# Changing a minibinder against ribosomal protein uS5

The binder covers a stretch of β-strands on bacterial small ribosomal subunit protein uS5, along with a loop rich in glycine and basic residues and the start of a neighboring helix. This surface mixes hydrophobic side chains, charged groups and exposed backbone.

Target sequence: MITNDEFENEIIDIRRVSKVTKGGRNLKFRVTIVIGDRKGHVGVGVGSTTEIPRAIQQAIRDAKKNLIDVPLDGGTIPHEIIGKFKAGRVLLKPAHPGTGIIAGVTVGAICRLAGIRDILTKSIGTTNPLTLSRAAIDGLSRMRSKEEVESLRGKIGEEKDVPAEVSNAA

The 72-residue starting binder meets it with two helices: DLEDVIDEPLRELRRRLHRMPYSQQAAYLEHMVEVLQEIADSDETAEEKIARYRRTARAFLREHGLDFLADQ

Modelled complex:
Amino acid sequence: MITNDEFENEIIDIRRVSKVTKGGRNLKFRVTIVIGDRKGHVGVGVGSTTEIPRAIQQAIRDAKKNLIDVPLDGGTIPHEIIGKFKAGRVLLKPAHPGTGIIAGVTVGAICRLAGIRDILTKSIGTTNPLTLSRAAIDGLSRMRSKEEVESLRGKIGEEKDVPAEVSNAA
Amino acid sequence: DLEDVIDEPLRELRRRLHRMPYSQQAAYLEHMVEVLQEIADSDETAEEKIARYRRTARAFLREHGLDFLADQ
């Protein structure tokens, strides 16, 4: 179980989600939060209430239920991938040390709290922070570790270096 | 109208959240959302409500060493 002491929070969006009427205590807000340990664990969650402390705690609990593990390759990701959610697409590409995080606010927060130091990103199809954050999480959640990728290449070499009983690329 | 009076300050709040130290985001958000709720209840004009929001935000930012955000 991961405790609050190990995770950092960043509030990446707040939206009004109720009609505005006279009677401000009826105003309801949705807060979108990224949590992460900078060690490959990151999650995005939402909370909606009329009281901000409760919305924040709700969002943190939600993010913890949706944590992913991002395999890191030093300060970057092991390979490129496109994350997708609704109309949102987020291209995620490895980058050399010193590049920094090239991302908008939403995707940048996720990368930073995941512990990524160098990455190139491009967001397409929407500007909605929640949609973009979920697209980024989709891409990062499908990331394969460097070791996993190299193991798959080894297996491909054994199975697909053809046929005729073949030259496994040993 | 009243939605514009709430949503314009809310847009400013979102912009500032991205530029402030993470440890202060929750306190800032809680404080300023309470101000928005008070403004929604008040008989002030739209101009007075926005001015009150901005005055309160500047006071908070200055008290917490975040003056550089007040003009942005």

All structures and binding outcomes here are computational estimates, and none has been measured. Each design is compared with its parent, the best design so far. Residues belong to the binder unless marked as the target's.

## R14I, H18N, A40R

For R to I at position 14, H to N at 18 and A to R at 40, the model predicts greatly impaired binding. In the parent's first helix, R14 hydrogen-bonds to the backbone of target I14, and H18 rests against target I12 and V105. Losing these contacts may matter, but the design cannot be placed reliably.

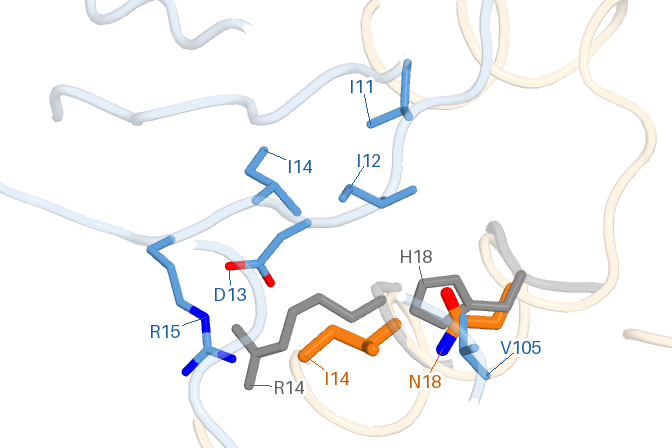
R14I and H18N on the parent's pose near target I12, I14 and V105, with old side chains gray, new ones orange and target residues blue. In every panel, a dashed line is a polar contact in that particular model; some don't hold up in repeat predictions, and the text doesn't count them.

## H18R, A26I, S42G

Following H to R at position 18, A to I at 26 and S to G at 42, the target is expected to be bound far worse. No dependable complex emerges. Arginine may suit the hydrophobic neighbors of H18 poorly, though the other changes could contribute.

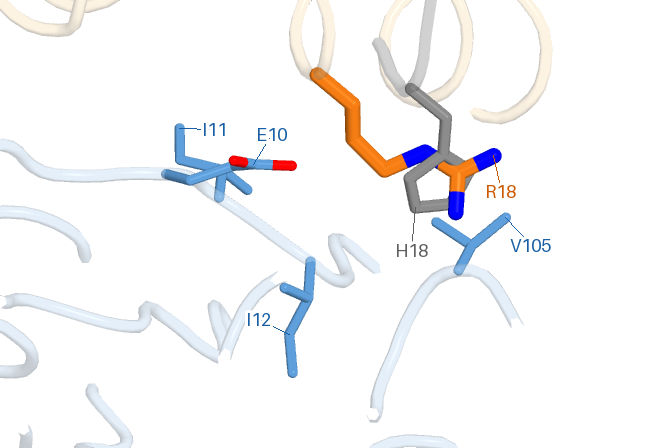
H18R beside target I12 and V105.

## D7G, R14A, E30S

Judged against the parent, changing D to G at position 7, R to A at 14 and E to S at 30 confers much weaker predicted binding. The pose is uncertain, but glycine cannot keep D7's salt bridge to target R16 and may destabilize the helix.

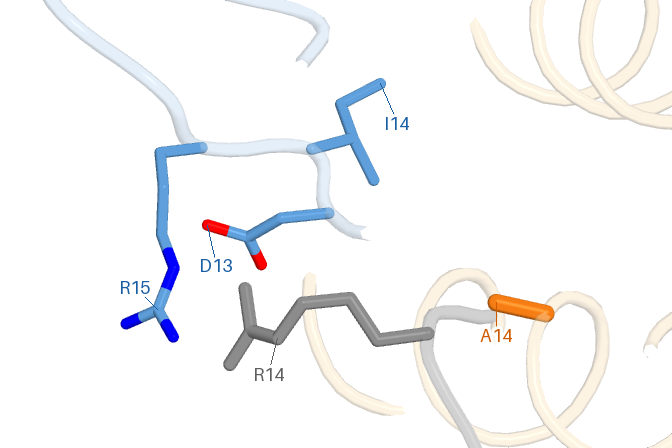
R14A on the parent's pose, near target D13, I14 and R15.

## Y22F

The model predicts improved binding for Y to F at position 22. In the second helix, tyrosine touches target E10 and hydrogen-bonds to target R112, whereas phenylalanine lies against target N9, I11 and I56. Removing the hydroxyl probably lets the ring settle on more hydrophobic ground. This design becomes the parent.

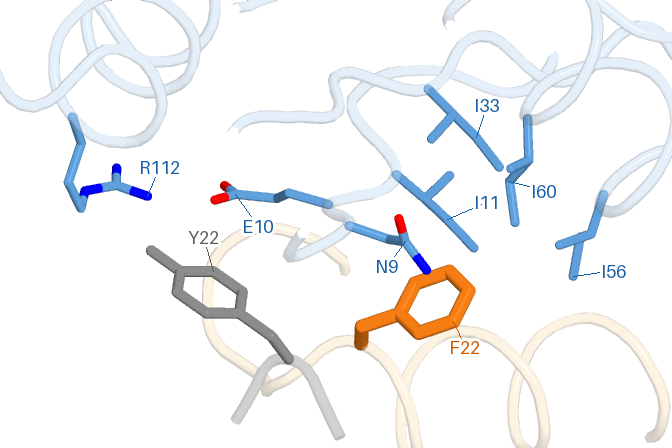
Y22F among target N9, E10, I11, I56 and R112.

## Q37H

Following Q to H at position 37, predicted binding is about as good as the parent's. Histidine preserves glutamine's contact with target L27 and its hydrogen bond to the backbone of target T50, suggesting that it fills the same role. Added contacts with target R25 bring no clear benefit, and Q37 stays.

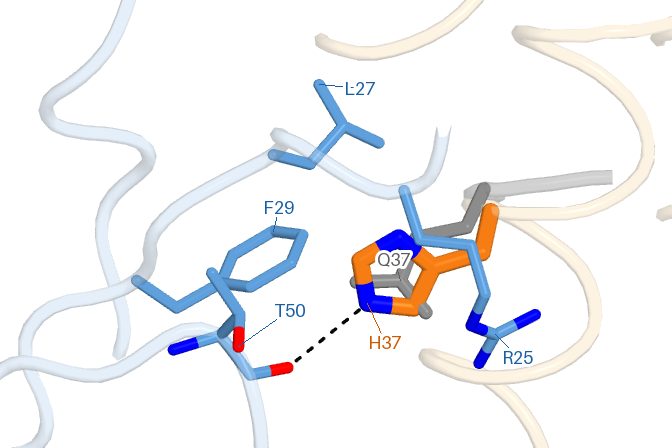
Q37H near target R25, L27 and T50.

## L29A, E30T, V33G

Relative to the parent, changing L to A at position 29, E to T at 30 and V to G at 33 improves predicted binding. All three original residues touch target I52. A29 and G33 only graze it, while T30 retains contact with target P53.

Smaller side chains may let the second helix seat better, since Q37 now reaches target F29 and A40 reaches target L27. All three changes are carried forward, their separate effects unknown.

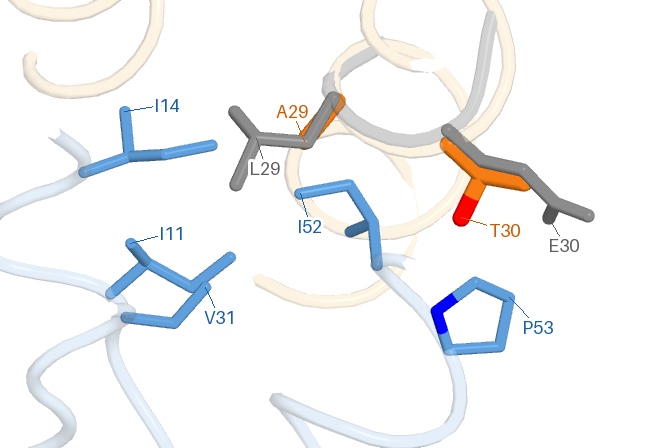
L29A and E30T near target I11, I14, I52 and P53.

## E3Y, L13F, G33N

For E to Y at position 3, L to F at 13 and G to N at 33, modelled binding is severely impaired. Each original residue only brushes the target. The larger replacements may lack room, but there is no trustworthy pose to confirm this.

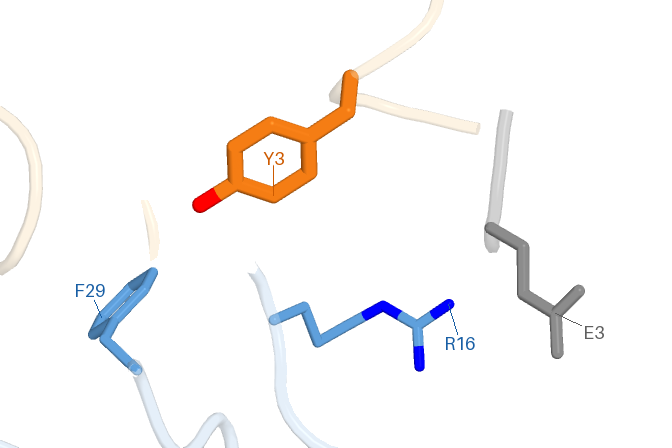
E3Y on the parent's pose, near target R16 and F29.

## Q25F, A26M, L36V

After Q to F at position 25, A to M at 26 and L to V at 36, much poorer binding is expected. F25 and M26 both reach target I56, and V36 still touches target F29. However, Q25's hydrogen bond to the backbone of target I11 disappears, and hydrophobic contact may be a poor substitute.

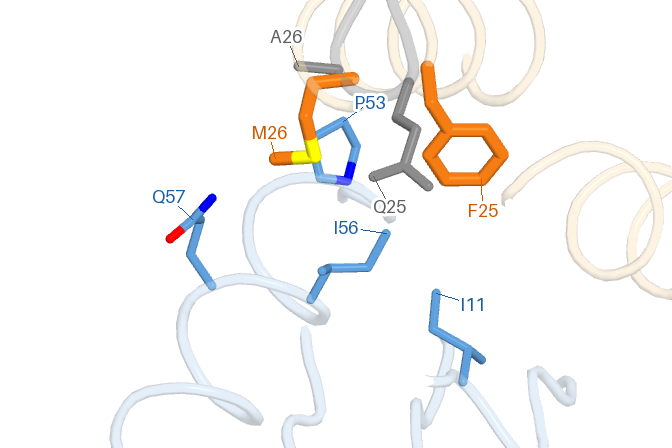
A26M and Q25F near target I11, P53 and I56, with the parent laid onto the new pose.

## D71N

Against the parent, D to N at position 71 confers essentially no change in predicted binding. This loop position makes no lasting contact with the target in either form, and D71 stays.

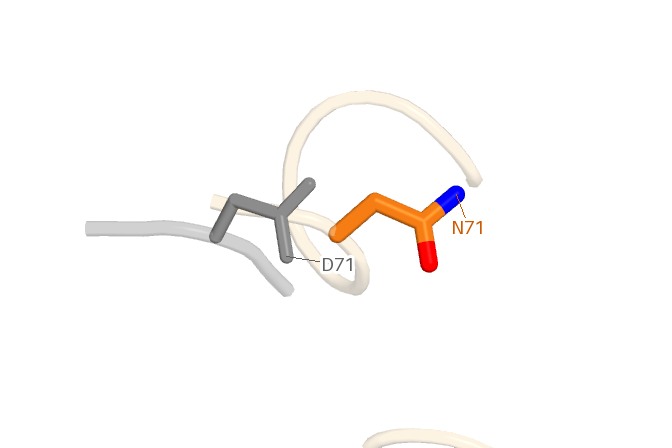
D71N, with no target residue close enough to draw.

## Q37H alongside A29, T30 and G33

The model predicts greatly impaired binding for Q to H at position 37 in this parent. Here glutamine hydrogen-bonds to the backbones of target L27 and T50, and the histidine design has no reliable pose. The same change is neutral in the earlier parent, so the reshaped helix may leave the ring less freedom.

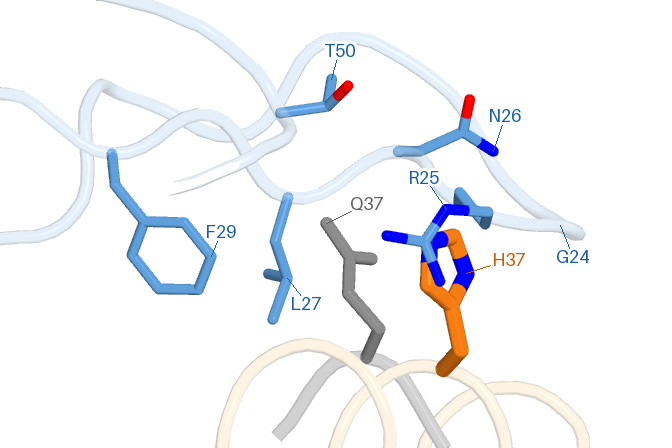
Q37H on the parent's pose, near target L27, F29 and T50.

## A29M, G33M, Q37Y

Following A to M at position 29, G to M at 33 and Q to Y at 37, the target is predicted to be bound far worse. Both methionines press against target I14 and I52, but L36 loses target F29, and Y37 lacks the backbone bond to target L27. Bulk in the middle of the helix may disturb the fit farther along.

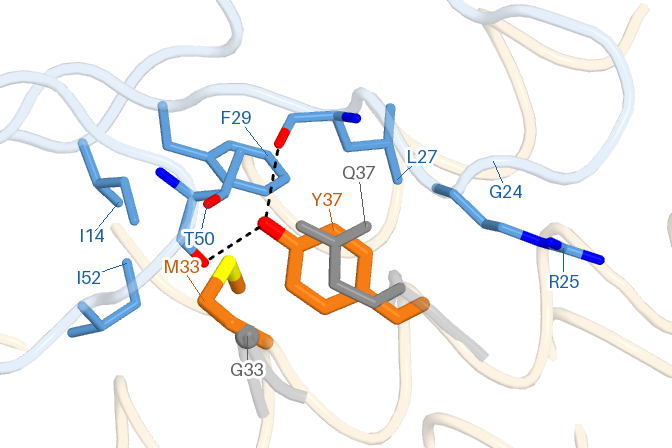
Q37Y and G33M among target I14, L27, F29, T50 and I52.

## E3L, L13I, L36F

Compared with the parent, changing E to L at position 3, L to I at 13 and L to F at 36 sharply diminishes computed binding. L36 already meets target F29, so a ring might crowd it, although the new placement is uncertain.

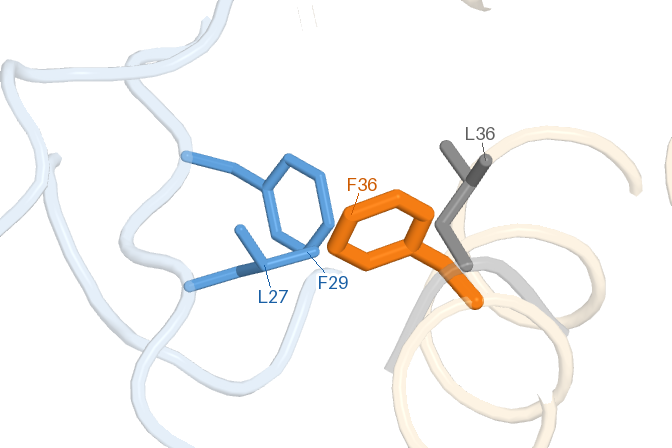
L36F on the parent's pose, beside target L27 and F29.

## E3A

Modelled binding is about unaltered for E to A at position 3. Both residues only skim target R16. L10 loses some packing while D43 gains a salt bridge to target K22, perhaps balancing out. E3 stays.

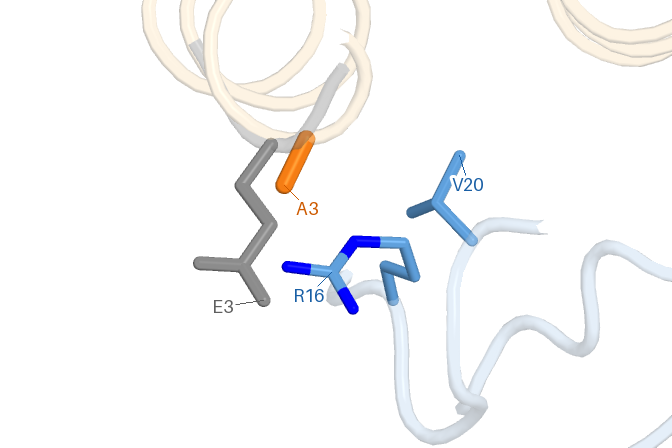
E3A near target R16 and V20.

## L2V, L10M, T30F

After L to V at position 2, L to M at 10 and T to F at 30, far weaker binding is expected. In the parent, L2 touches target K19, L10 nestles among target I14, R15, R16 and F29, and T30 meets target P53. Without a credible new pose, the loss cannot be traced to one site.

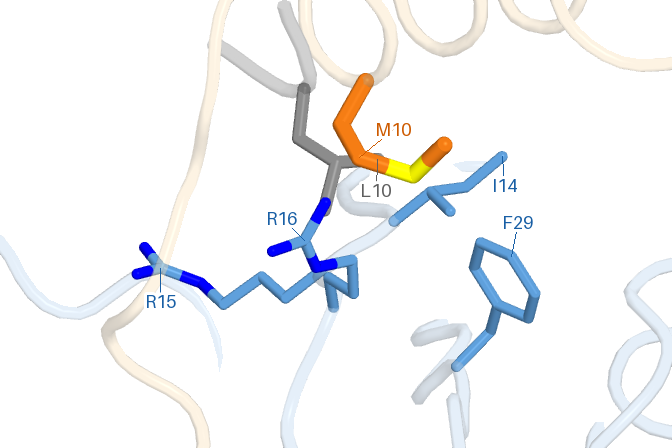
L10M among target I14, R15, R16 and F29.

## E3W, A29Y, T30I, Q37Y

Judged against the parent, changing E to W at position 3, A to Y at 29, T to I at 30 and Q to Y at 37 greatly reduces predicted binding. The design finds no convincing placement. Crowding is plausible, because large rings replace both the small A29 and the snugly held Q37.

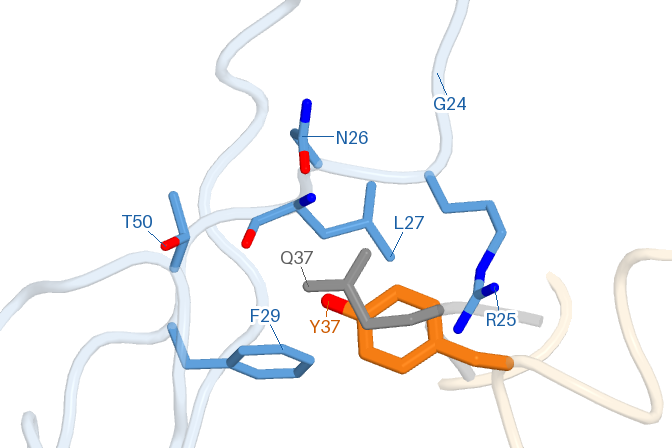
Q37Y near target R25, L27, F29 and T50.

## F22I, T30W, Q37F

For F to I at position 22, T to W at 30 and Q to F at 37, the model predicts much poorer binding. The binder shifts, I22 loses steady contact, and F37 lies against target R16. Phenylalanine cannot make glutamine's side-chain hydrogen bonds, which may help hold the helix in register.

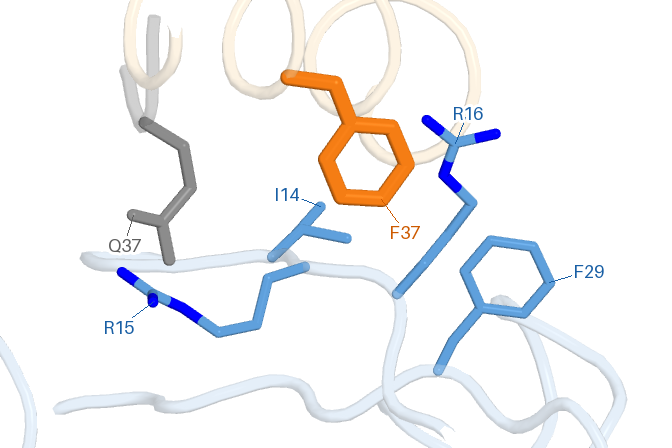
Q37F near target R16 and F29, with the parent laid onto the new pose.

## P9L, A26V, Q37H, Q72V

Following P to L at position 9, A to V at 26, Q to H at 37 and Q to V at 72, the target is predicted to be bound better. V26 rests on target I56, which alanine hardly reaches. H37 hydrogen-bonds to the backbones of target G24 and T50 and lies against target L27 and F29.

L9 and V72 make no steady contact, although removing proline may regularize the first helix, where E3 now engages target R16 and V20. Because H37 alone fares badly in this parent, its companions apparently accommodate it. All four changes are kept.

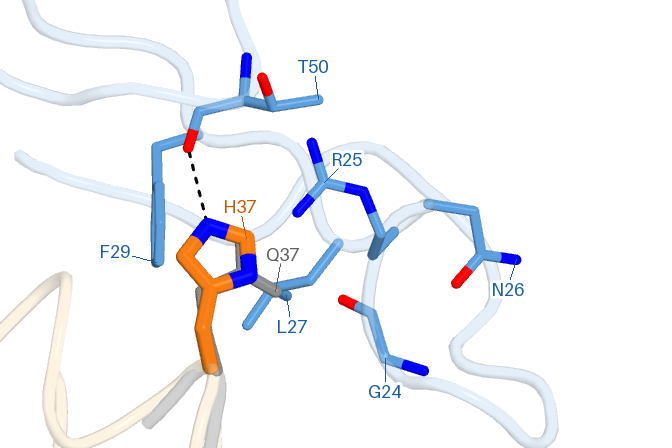
Q37H among target G24, L27, F29 and T50.

## F22W, A29G, G33N

Against the new parent, changing F to W at position 22, A to G at 29 and G to N at 33 diminishes predicted binding. W22 extends to target I33 and I60, and N33 hydrogen-bonds to target E51 and the backbone of target I52. Meanwhile, V26 loses target I56 and H37 loses its packing against target T50, which may outweigh the gains. The parent stays.

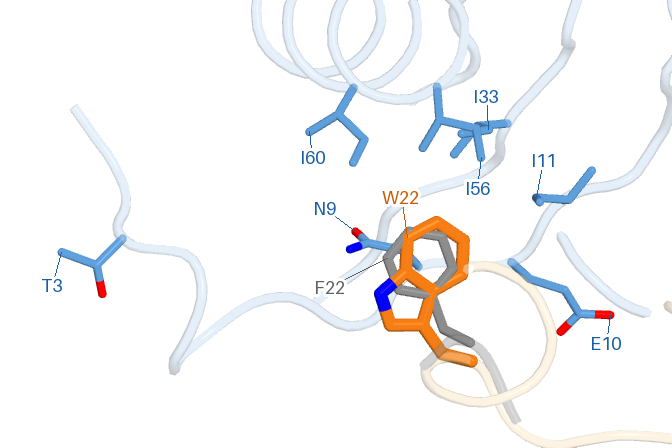
F22W among target N9, I11, I33, I56 and I60.

## What the target wants from a binder

The best design carries L9, F22, V26, A29, T30, G33, H37 and V72. Its interface is confidently modelled, and its predicted binding is far better than the starting design's.

Final sequence: DLEDVIDELLRELRRRLHRMPFSQQVAYATHMGEVLHEIADSDETAEEKIARYRRTARAFLREHGLDFLADV

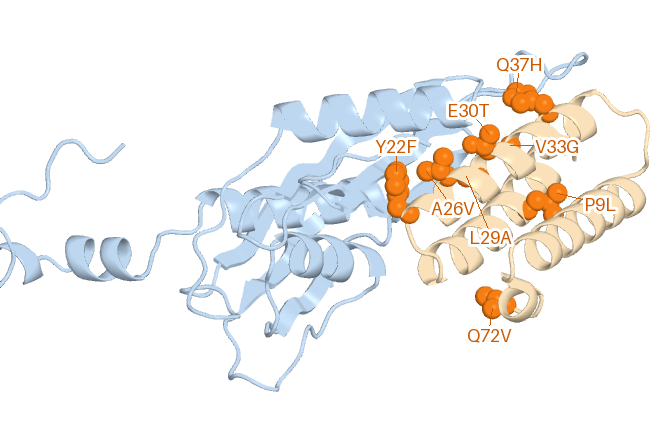
The final complex, with the target pale blue, the binder pale orange and side chains that differ from the start as orange spheres.

The predictions favor phenylalanine at position 22 against target I11 and I56, the only improvement isolated as a single change. In combination with other changes, they favor valine at 26 and small residues at 29, 30 and 33, facing target I52 and P53. They also favor polar side chains that bond to the target's backbone: glutamine at 25 and, depending on the surrounding sequence, glutamine or histidine at 37.

The best design retains D7 opposite target R16, R14 along the target strand, and L10, H18 and L36 for packing, although these are only ever changed in groups. The predictions argue against adding bulk at 29 and 33 or trading hydrogen bonds at 25 and 37 for hydrophobic rings, even when new contacts appear.